Interviewer: A histidine on a loop, flanked by an aspartate and a phenylalanine, marks this site on intraflagellar transport protein 25 homolog from Scleractinia. The binder is a nanobody, numbered sequentially along its chain.

The target is: MFDVALSSAGATIALATSFDENHPPENIIDGSLDTFWPTTGMFPQEFIITFSALMSIGNIKLLSSNVKALSIEKSTKTEALDFEPLVDKEYEHSEGQMQRDEIKIPVTSACHLKFVIKSGFDHFVSIHNVSVDGTAVH

The starting binder is: EVQLVESGGGLVQPGRSLTLSCAASGSTFSLGSAGWYRQAPGKQRELVAAINSRDTIYADSVKGRFTISRDNAKNSIYLQMNSLRPEDTALYYCARTSRLLGGEYYWGQGTQVTVSS

Predicted structure:
Amino acid sequence: MFDVALSSAGATIALATSFDENHPPENIIDGSLDTFWPTTGMFPQEFIITFSALMSIGNIKLLSSNVKALSIEKSTKTEALDFEPLVDKEYEHSEGQMQRDEIKIPVTSACHLKFVIKSGFDHFVSIHNVSVDGTAVH
Amino acid sequence: EVQLVESGGGLVQPGRSLTLSCAASGSTFSLGSAGWYRQAPGKQRELVAAINSRDTIYADSVKGRFTISRDNAKNSIYLQMNSLRPEDTALYYCARTSRLLGGEYYWGQGTQVTVSS
Repeated sequence: MFDVALSSAGATIALATSFDENHPPENIIDGSLDTFWPTTGMFPQEFIITFSALMSIGNIKLLSSNVKALSIEKSTKTEALDFEPLVDKEYEHSEGQMQRDEIKIPVTSACHLKFVIKSGFDHFVSIHNVSVDGTAVH
Repeated sequence: EVQLVESGGGLVQPGRSLTLSCAASGSTFSLGSAGWYRQAPGKQRELVAAINSRDTIYADSVKGRFTISRDNAKNSIYLQMNSLRPEDTALYYCARTSRLLGGEYYWGQGTQVTVSS
């Protein structure tokens, strides 16, 4: 098992609805806890992580700030299309503290994960890291 | 209770500058981060800029032209708008979050900015 969401493992950001030149969406998957991607518009905001291949995944780790409601969807298509629900999360407000969540899911296949940030506790939220434990499906 | 009052709007020619101000009064101890929003006729409200204790962010359409700032001693936030364009024409709102009740916002009444020849 390895972090299939790392850019060094071949993952990419297929879409992000917010852009900040100094904090690009690739910061989500660079493996650094010191970089981040902020939302720059009204909620909802979303990003898509595309794996290098079809992956079997069972654990999603999220490091963020000020996220209130989040949905994660998946797709097994070659293109980032036809997403289906995977998990919904609601976080409690803890001002000044980072949100560290380890989201365990039933083992499933995915080529893409879509993260939909439905709401936040601030005018914007920040995603610092996403890591996903998985293996390639043969 | 918290009240937010925006000021500094007006009619300006393209390429000119304006500074918007938002003064907070009342129980300002509970105020957290600050944001500027705008709504043009027939469009949805959009985030323009926001500032909290860690970071500052801007919408793509205003980056490099607008600067958000704050003066905690005066309980005020500002939006410096440079190189104004006709598409910046909108009603501009100040918003502050509640430090005590995350996800709640205090809104001002708005100040009109019109950029026209």

Designer: Every structure and binding change here is computed, with nothing measured.

Interviewer: Take binder edits A50→K + D55→E + A95→G + G103→L. A50 rests against target H123 and F124, D55 against F36 and F124. A95's backbone hydrogen-bonds to H123, and G103 grazes target G120 and F121. Should I worry?

Designer: Yes, predicted binding is far worse, with no reliable pose. Lysine may crowd H123, but the edits can't be separated.

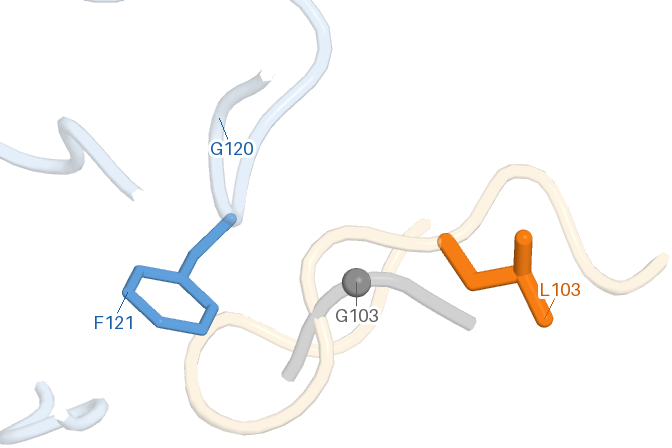
G103→L overlaid on the earlier pose near target G120 and F121, with the old residue gray, the new orange and the target blue. In every panel, a dashed line is a polar contact in that particular model; the text counts only contacts that most of the models share.

Interviewer: In S33→I + G35→A + A50→V + Y105→L, the original residues all contact target H123, and S33 and Y105 also hydrogen-bond to target D122. True or false: binding weakens?

Designer: True, sharply, in the prediction, and placement becomes uncertain. Lost hydrogen bonds and added bulk could both contribute.

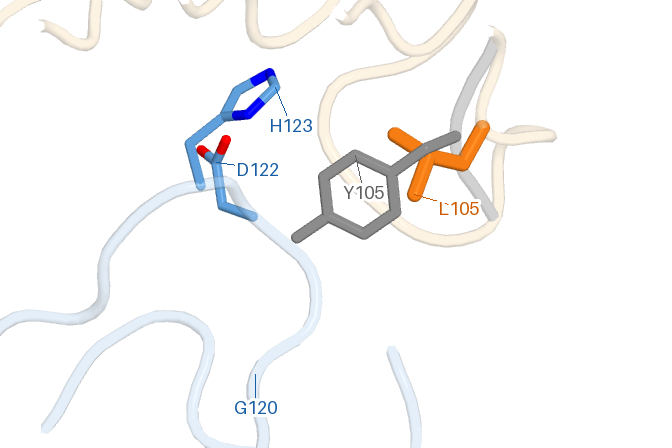
Y105→L overlaid on the earlier pose near target G120, D122 and H123.

Interviewer: I57→T changes a CDR2 residue lying against target P38, T40 and F124. Keep, cut or indifferent?

Designer: Cut; modelled binding falls steeply and no dependable pose emerges. A hydroxyl probably suits the nonpolar proline and phenylalanine rings poorly.

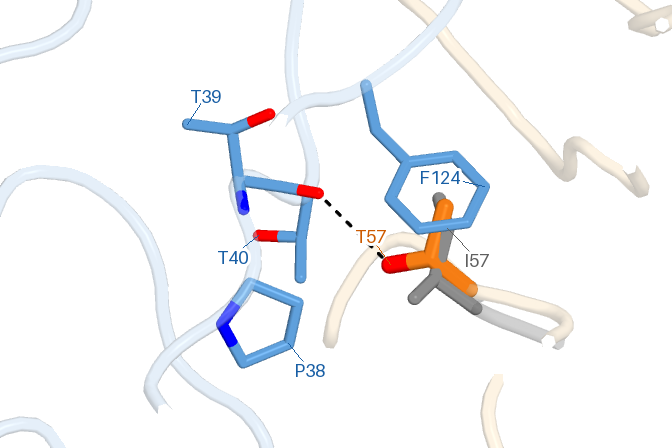
I57→T beside target P38, T40 and F124.

Interviewer: Binder Y105, in CDR3, leans on H123 and hydrogen-bonds to D122's backbone. How does Y105→H compare?

Designer: It is predicted to bind far worse, without a settled pose. Histidine may be too short to reproduce tyrosine's contacts.

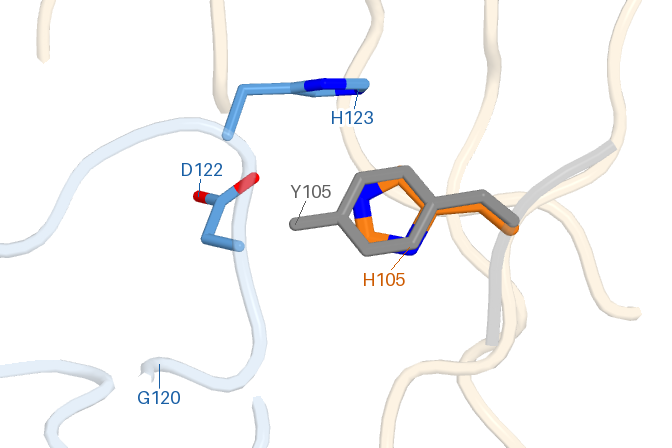
Y105→H beside target G120, D122 and H123.

Interviewer: I57→V shortens the side chain touching target P38, T40 and F124. Could that wreck binding?

Designer: No, predicted binding improves, and this variant becomes the working design. Valine gives up T40 but retains P38 and F124. Since threonine is similarly shaped, nonpolar character seems to matter; the contacts don't explain the advantage over isoleucine.

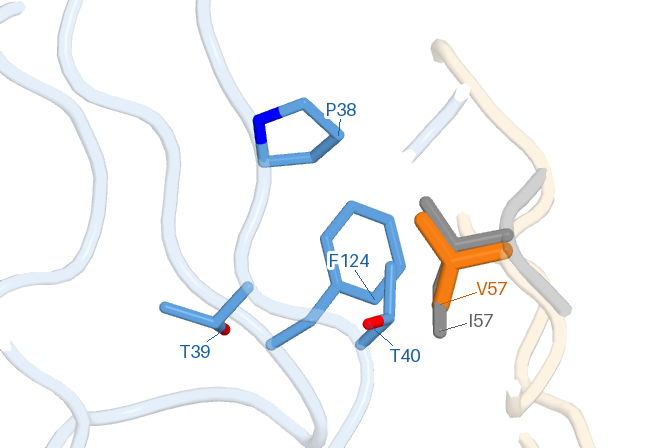
I57→V beside target P38, T40 and F124.

Interviewer: D55→L replaces the CDR2 aspartate against target F36 and F124. True or false: it makes a weaker binder?

Designer: False; it is predicted to be stronger, so the edit stays. Leucine meets the same rings, which presumably prefer hydrocarbon to a partly buried charge. Binder G103 also gains a backbone-to-backbone hydrogen bond with target F121.

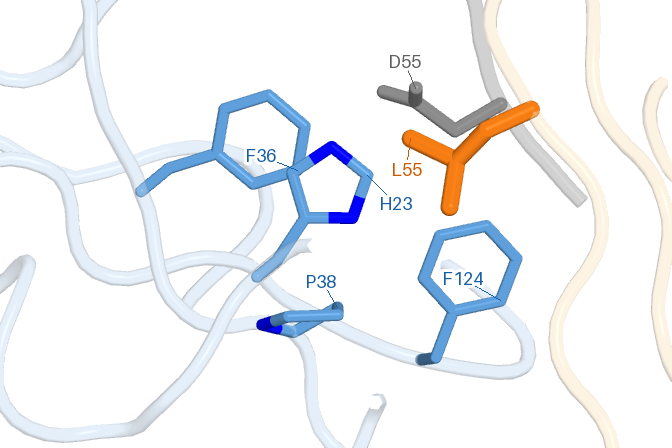
D55→L among target H23, F36, P38 and F124.

Interviewer: What's your call on A50→M, where CDR2's alanine sits against H123 and F124?

Designer: Cut; computed binding is much poorer, with no convincing placement. There may be room for little beyond a methyl group.

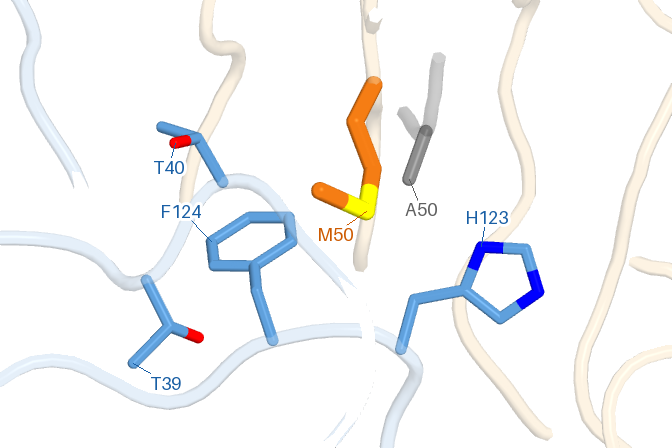
A50→M near target T40, H123 and F124.

Interviewer: Binder L100, in CDR3, has no lasting target contact. How does L100→R compare with the working design?

Designer: Predicted binding is comparable, so it isn't adopted. Arginine finds no regular partner either, and G103's bond to F121 disappears without evident cost.

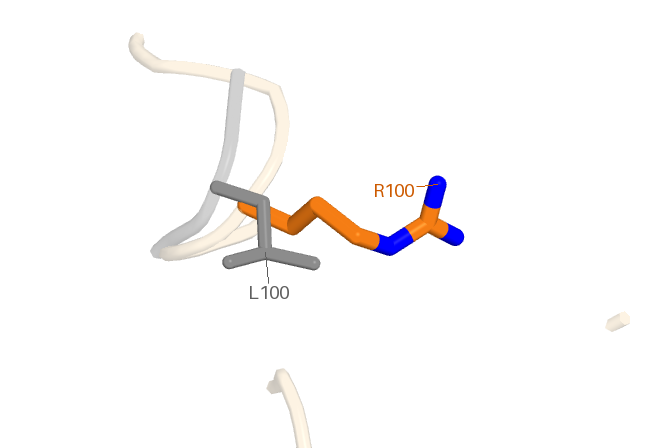
L100→R, with no target residue close enough to draw.

Interviewer: Y105→Q removes the tyrosine touching H123 and D122's backbone. Is that cause for concern?

Designer: Yes, binding is predicted to worsen. Glutamine only brushes those residues. Binder T97 trades packing against H123 for a hydrogen bond, while binder G35 and N52 lose their bonds to H123 and D122 respectively. Tyrosine's ring may brace this network.

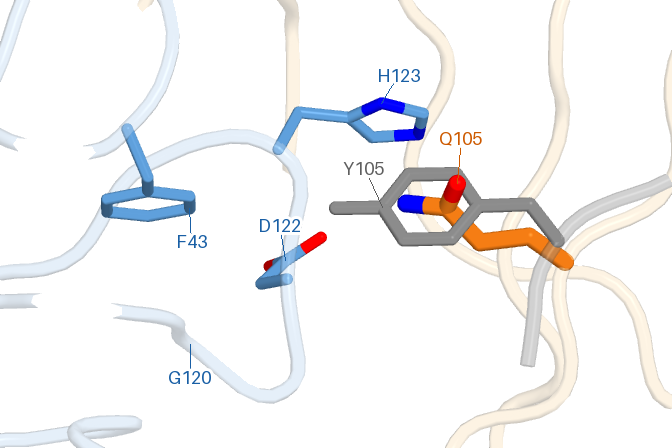
Y105→Q near target F43, D122 and H123.

Interviewer: G103→M alters the CDR3 glycine bonded to F121's backbone. True or false: binding drops?

Designer: True, as modelled. Methionine lies against target K68 and F121, but that backbone bond goes, as does G35's to H123. The added bulk may shift the binder.

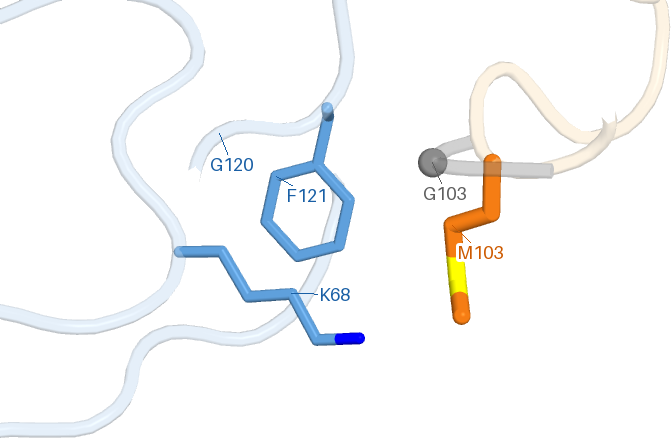
G103→M beside target K68, G120 and F121.

Interviewer: Would you keep A50→L, putting leucine where alanine meets H123 and F124?

Designer: No, predicted binding deteriorates greatly and the pose is unresolved. As with methionine, being hydrophobic apparently can't compensate for size.

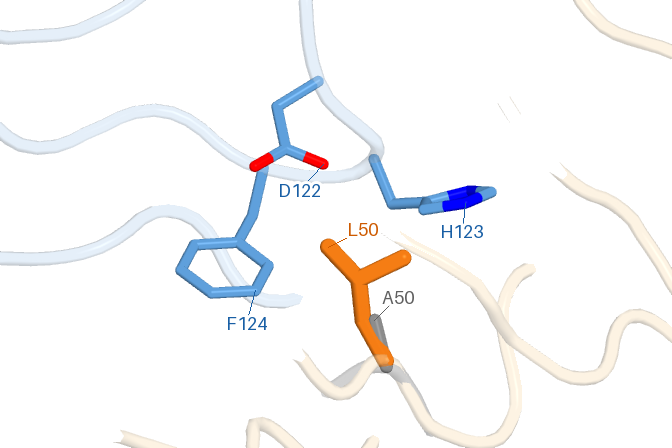
A50→L overlaid on the earlier pose near target D122, H123 and F124.

Interviewer: Consider S33→F + A50→E + Y58→N + A59→G. S33 bonds to D122 and H123, A50 touches H123 and F124, and Y58 and A59 skim target T40. How does it compare?

Designer: Far below the working design in predicted binding, with no trustworthy pose. Crowding around H123 is plausible, though no edit is isolated.

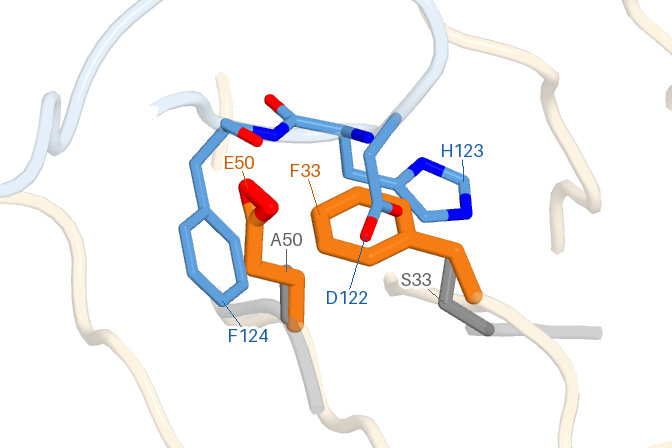
S33→F + A50→E overlaid on the earlier pose near target D122, H123 and F124.

Interviewer: G35→D changes the CDR1 glycine whose backbone bonds to H123. Should I expect trouble?

Designer: Yes, a large predicted loss, with no clear placement. Aspartate probably forces bulk and charge into a tight space.

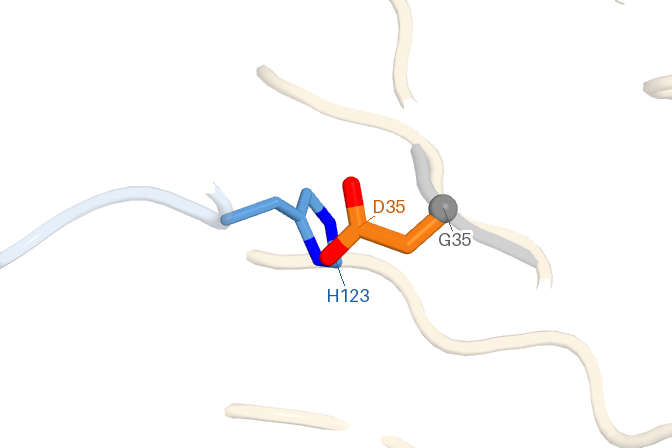
G35→D overlaid on the earlier pose near target H123.

Interviewer: Now A34→M + S98→D + L100→R + E104→K. CDR1's A34 grazes H123; the others, in CDR3, have no consistent target partner. True or false: this weakens binding?

Designer: False; predicted binding strengthens, and all four carry forward. M34's backbone bonds to H123, R100 brushes target H93 and E95, and D98 and K104 make no persistent contact. The unedited binder R99 now lies against H93 and F121 and forms a salt bridge with E95, although G103 and Y105 lose their bonds to the target's backbone. CDR3 may be rearranging, but no single edit earns the credit.

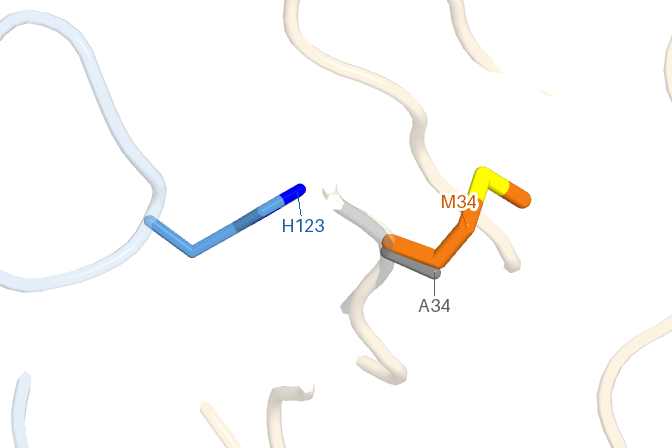
A34→M beside target H123.

Interviewer: Give me a call on M34→A + R54→H + L55→G + D98→S. M34 bonds to H123, R54 skims target S65 and S126, L55 covers F36, P38 and F124, and D98 has no regular partner.

Designer: Cut; modelled binding is far weaker. H54 rests against S65 and hydrogen-bonds to it, but A34 scarcely reaches H123, G55 only grazes F124, and R99 loses its E95 salt bridge. Uncovering the phenylalanines probably contributes, though the edits are confounded.

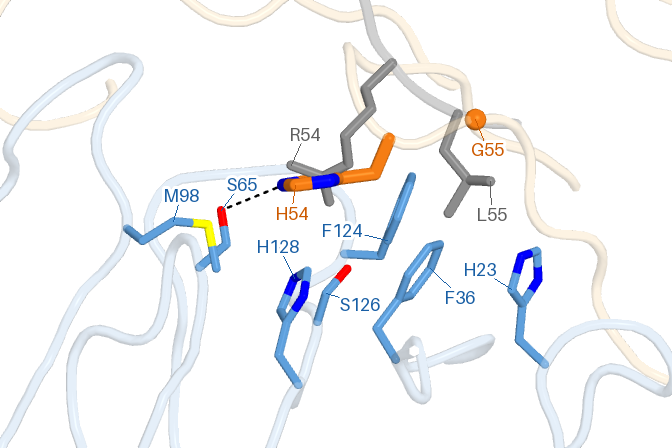
R54→H + L55→G near target F36, S65, F124 and S126.

Interviewer: CDR1's S33 hydrogen-bonds to D122 and, through its backbone, H123. Where does S33→D leave binding?

Designer: Much worse by prediction, without a credible pose. The new carboxylate likely repels D122, where serine could donate a hydrogen bond.

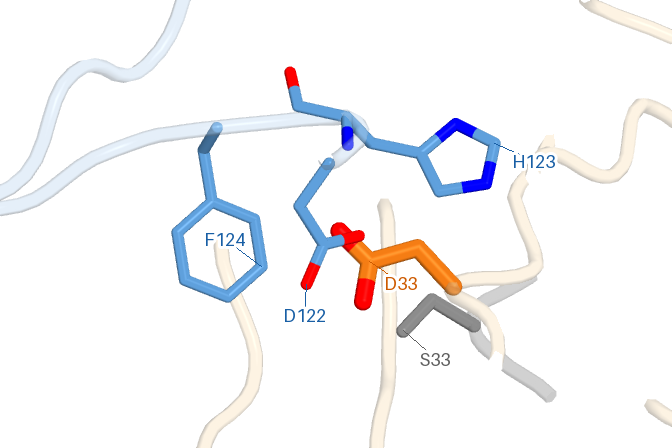
S33→D overlaid on the earlier pose near target D122, H123 and F124.

Interviewer: Should G35→R worry me, given that glycine's backbone bond to H123?

Designer: Yes, computed binding plunges, and the binder can't be placed reliably. With both charges faring badly here, size is the likelier problem.

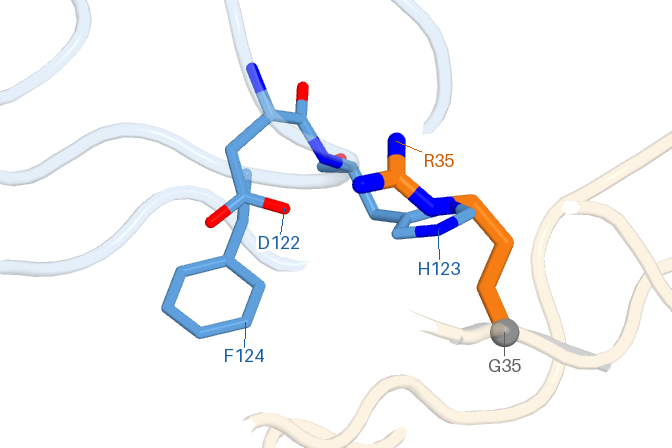
G35→R overlaid on the earlier pose near target D122, H123 and F124.

Interviewer: V57→I restores isoleucine where valine touches P38 and F124. True or false: binding suffers?

Designer: False; predicted binding hardly shifts, and valine stays. Contact with T40 returns, while M34's bond to H123 and a salt bridge from binder R99 to D122 are lost. Valine's earlier advantage may depend on the surrounding sequence.

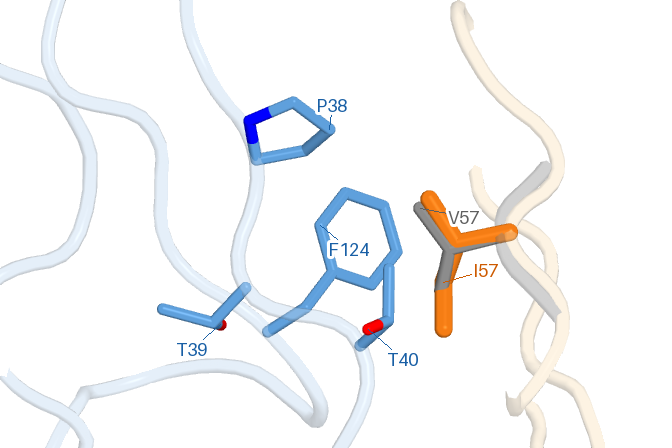
V57→I beside target P38, T40 and F124.

Interviewer: Which design comes out best?

Designer: The one carrying A34→M + D55→L + I57→V + S98→D + L100→R + E104→K, with a confidently modelled interface and far better predicted binding than the start.

Its sequence is: EVQLVESGGGLVQPGRSLTLSCAASGSTFSLGSMGWYRQAPGKQRELVAAINSRLTVYADSVKGRFTISRDNAKNSIYLQMNSLRPEDTALYYCARTDRRLGGKYYWGQGTQVTVSS

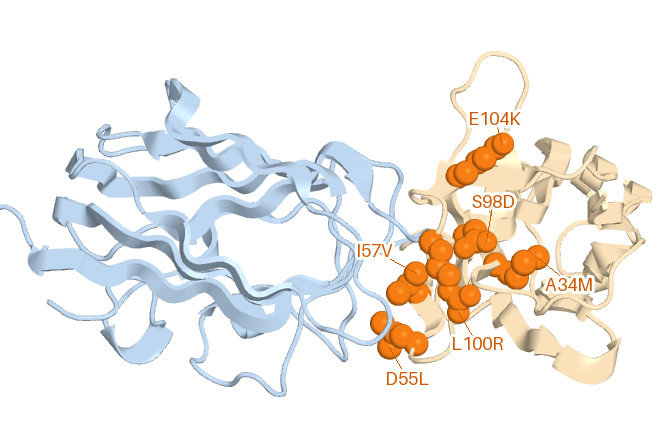
The final complex, with the target pale blue, the binder pale orange and changed side chains as orange spheres.

Interviewer: What does this target want from a binder?

Designer: The predictions favor a close fit around target H123, formed by the binder's backbone at positions 33 to 35, along with Y37, A50, T97 and Y105. They favor neutral hydrogen-bond donors, binder S33 and N52, facing target D122, and nonpolar side chains over target F36, P38 and F124: leucine at 55, valine or isoleucine at 57. In the best design, binder R99 also pairs with the target's acidic E95 and D122.

They argue against enlarging binder G35 or A50, putting an acid at 33 or a polar group at 57, replacing Y105, or swapping G103 for a bulky residue such as methionine.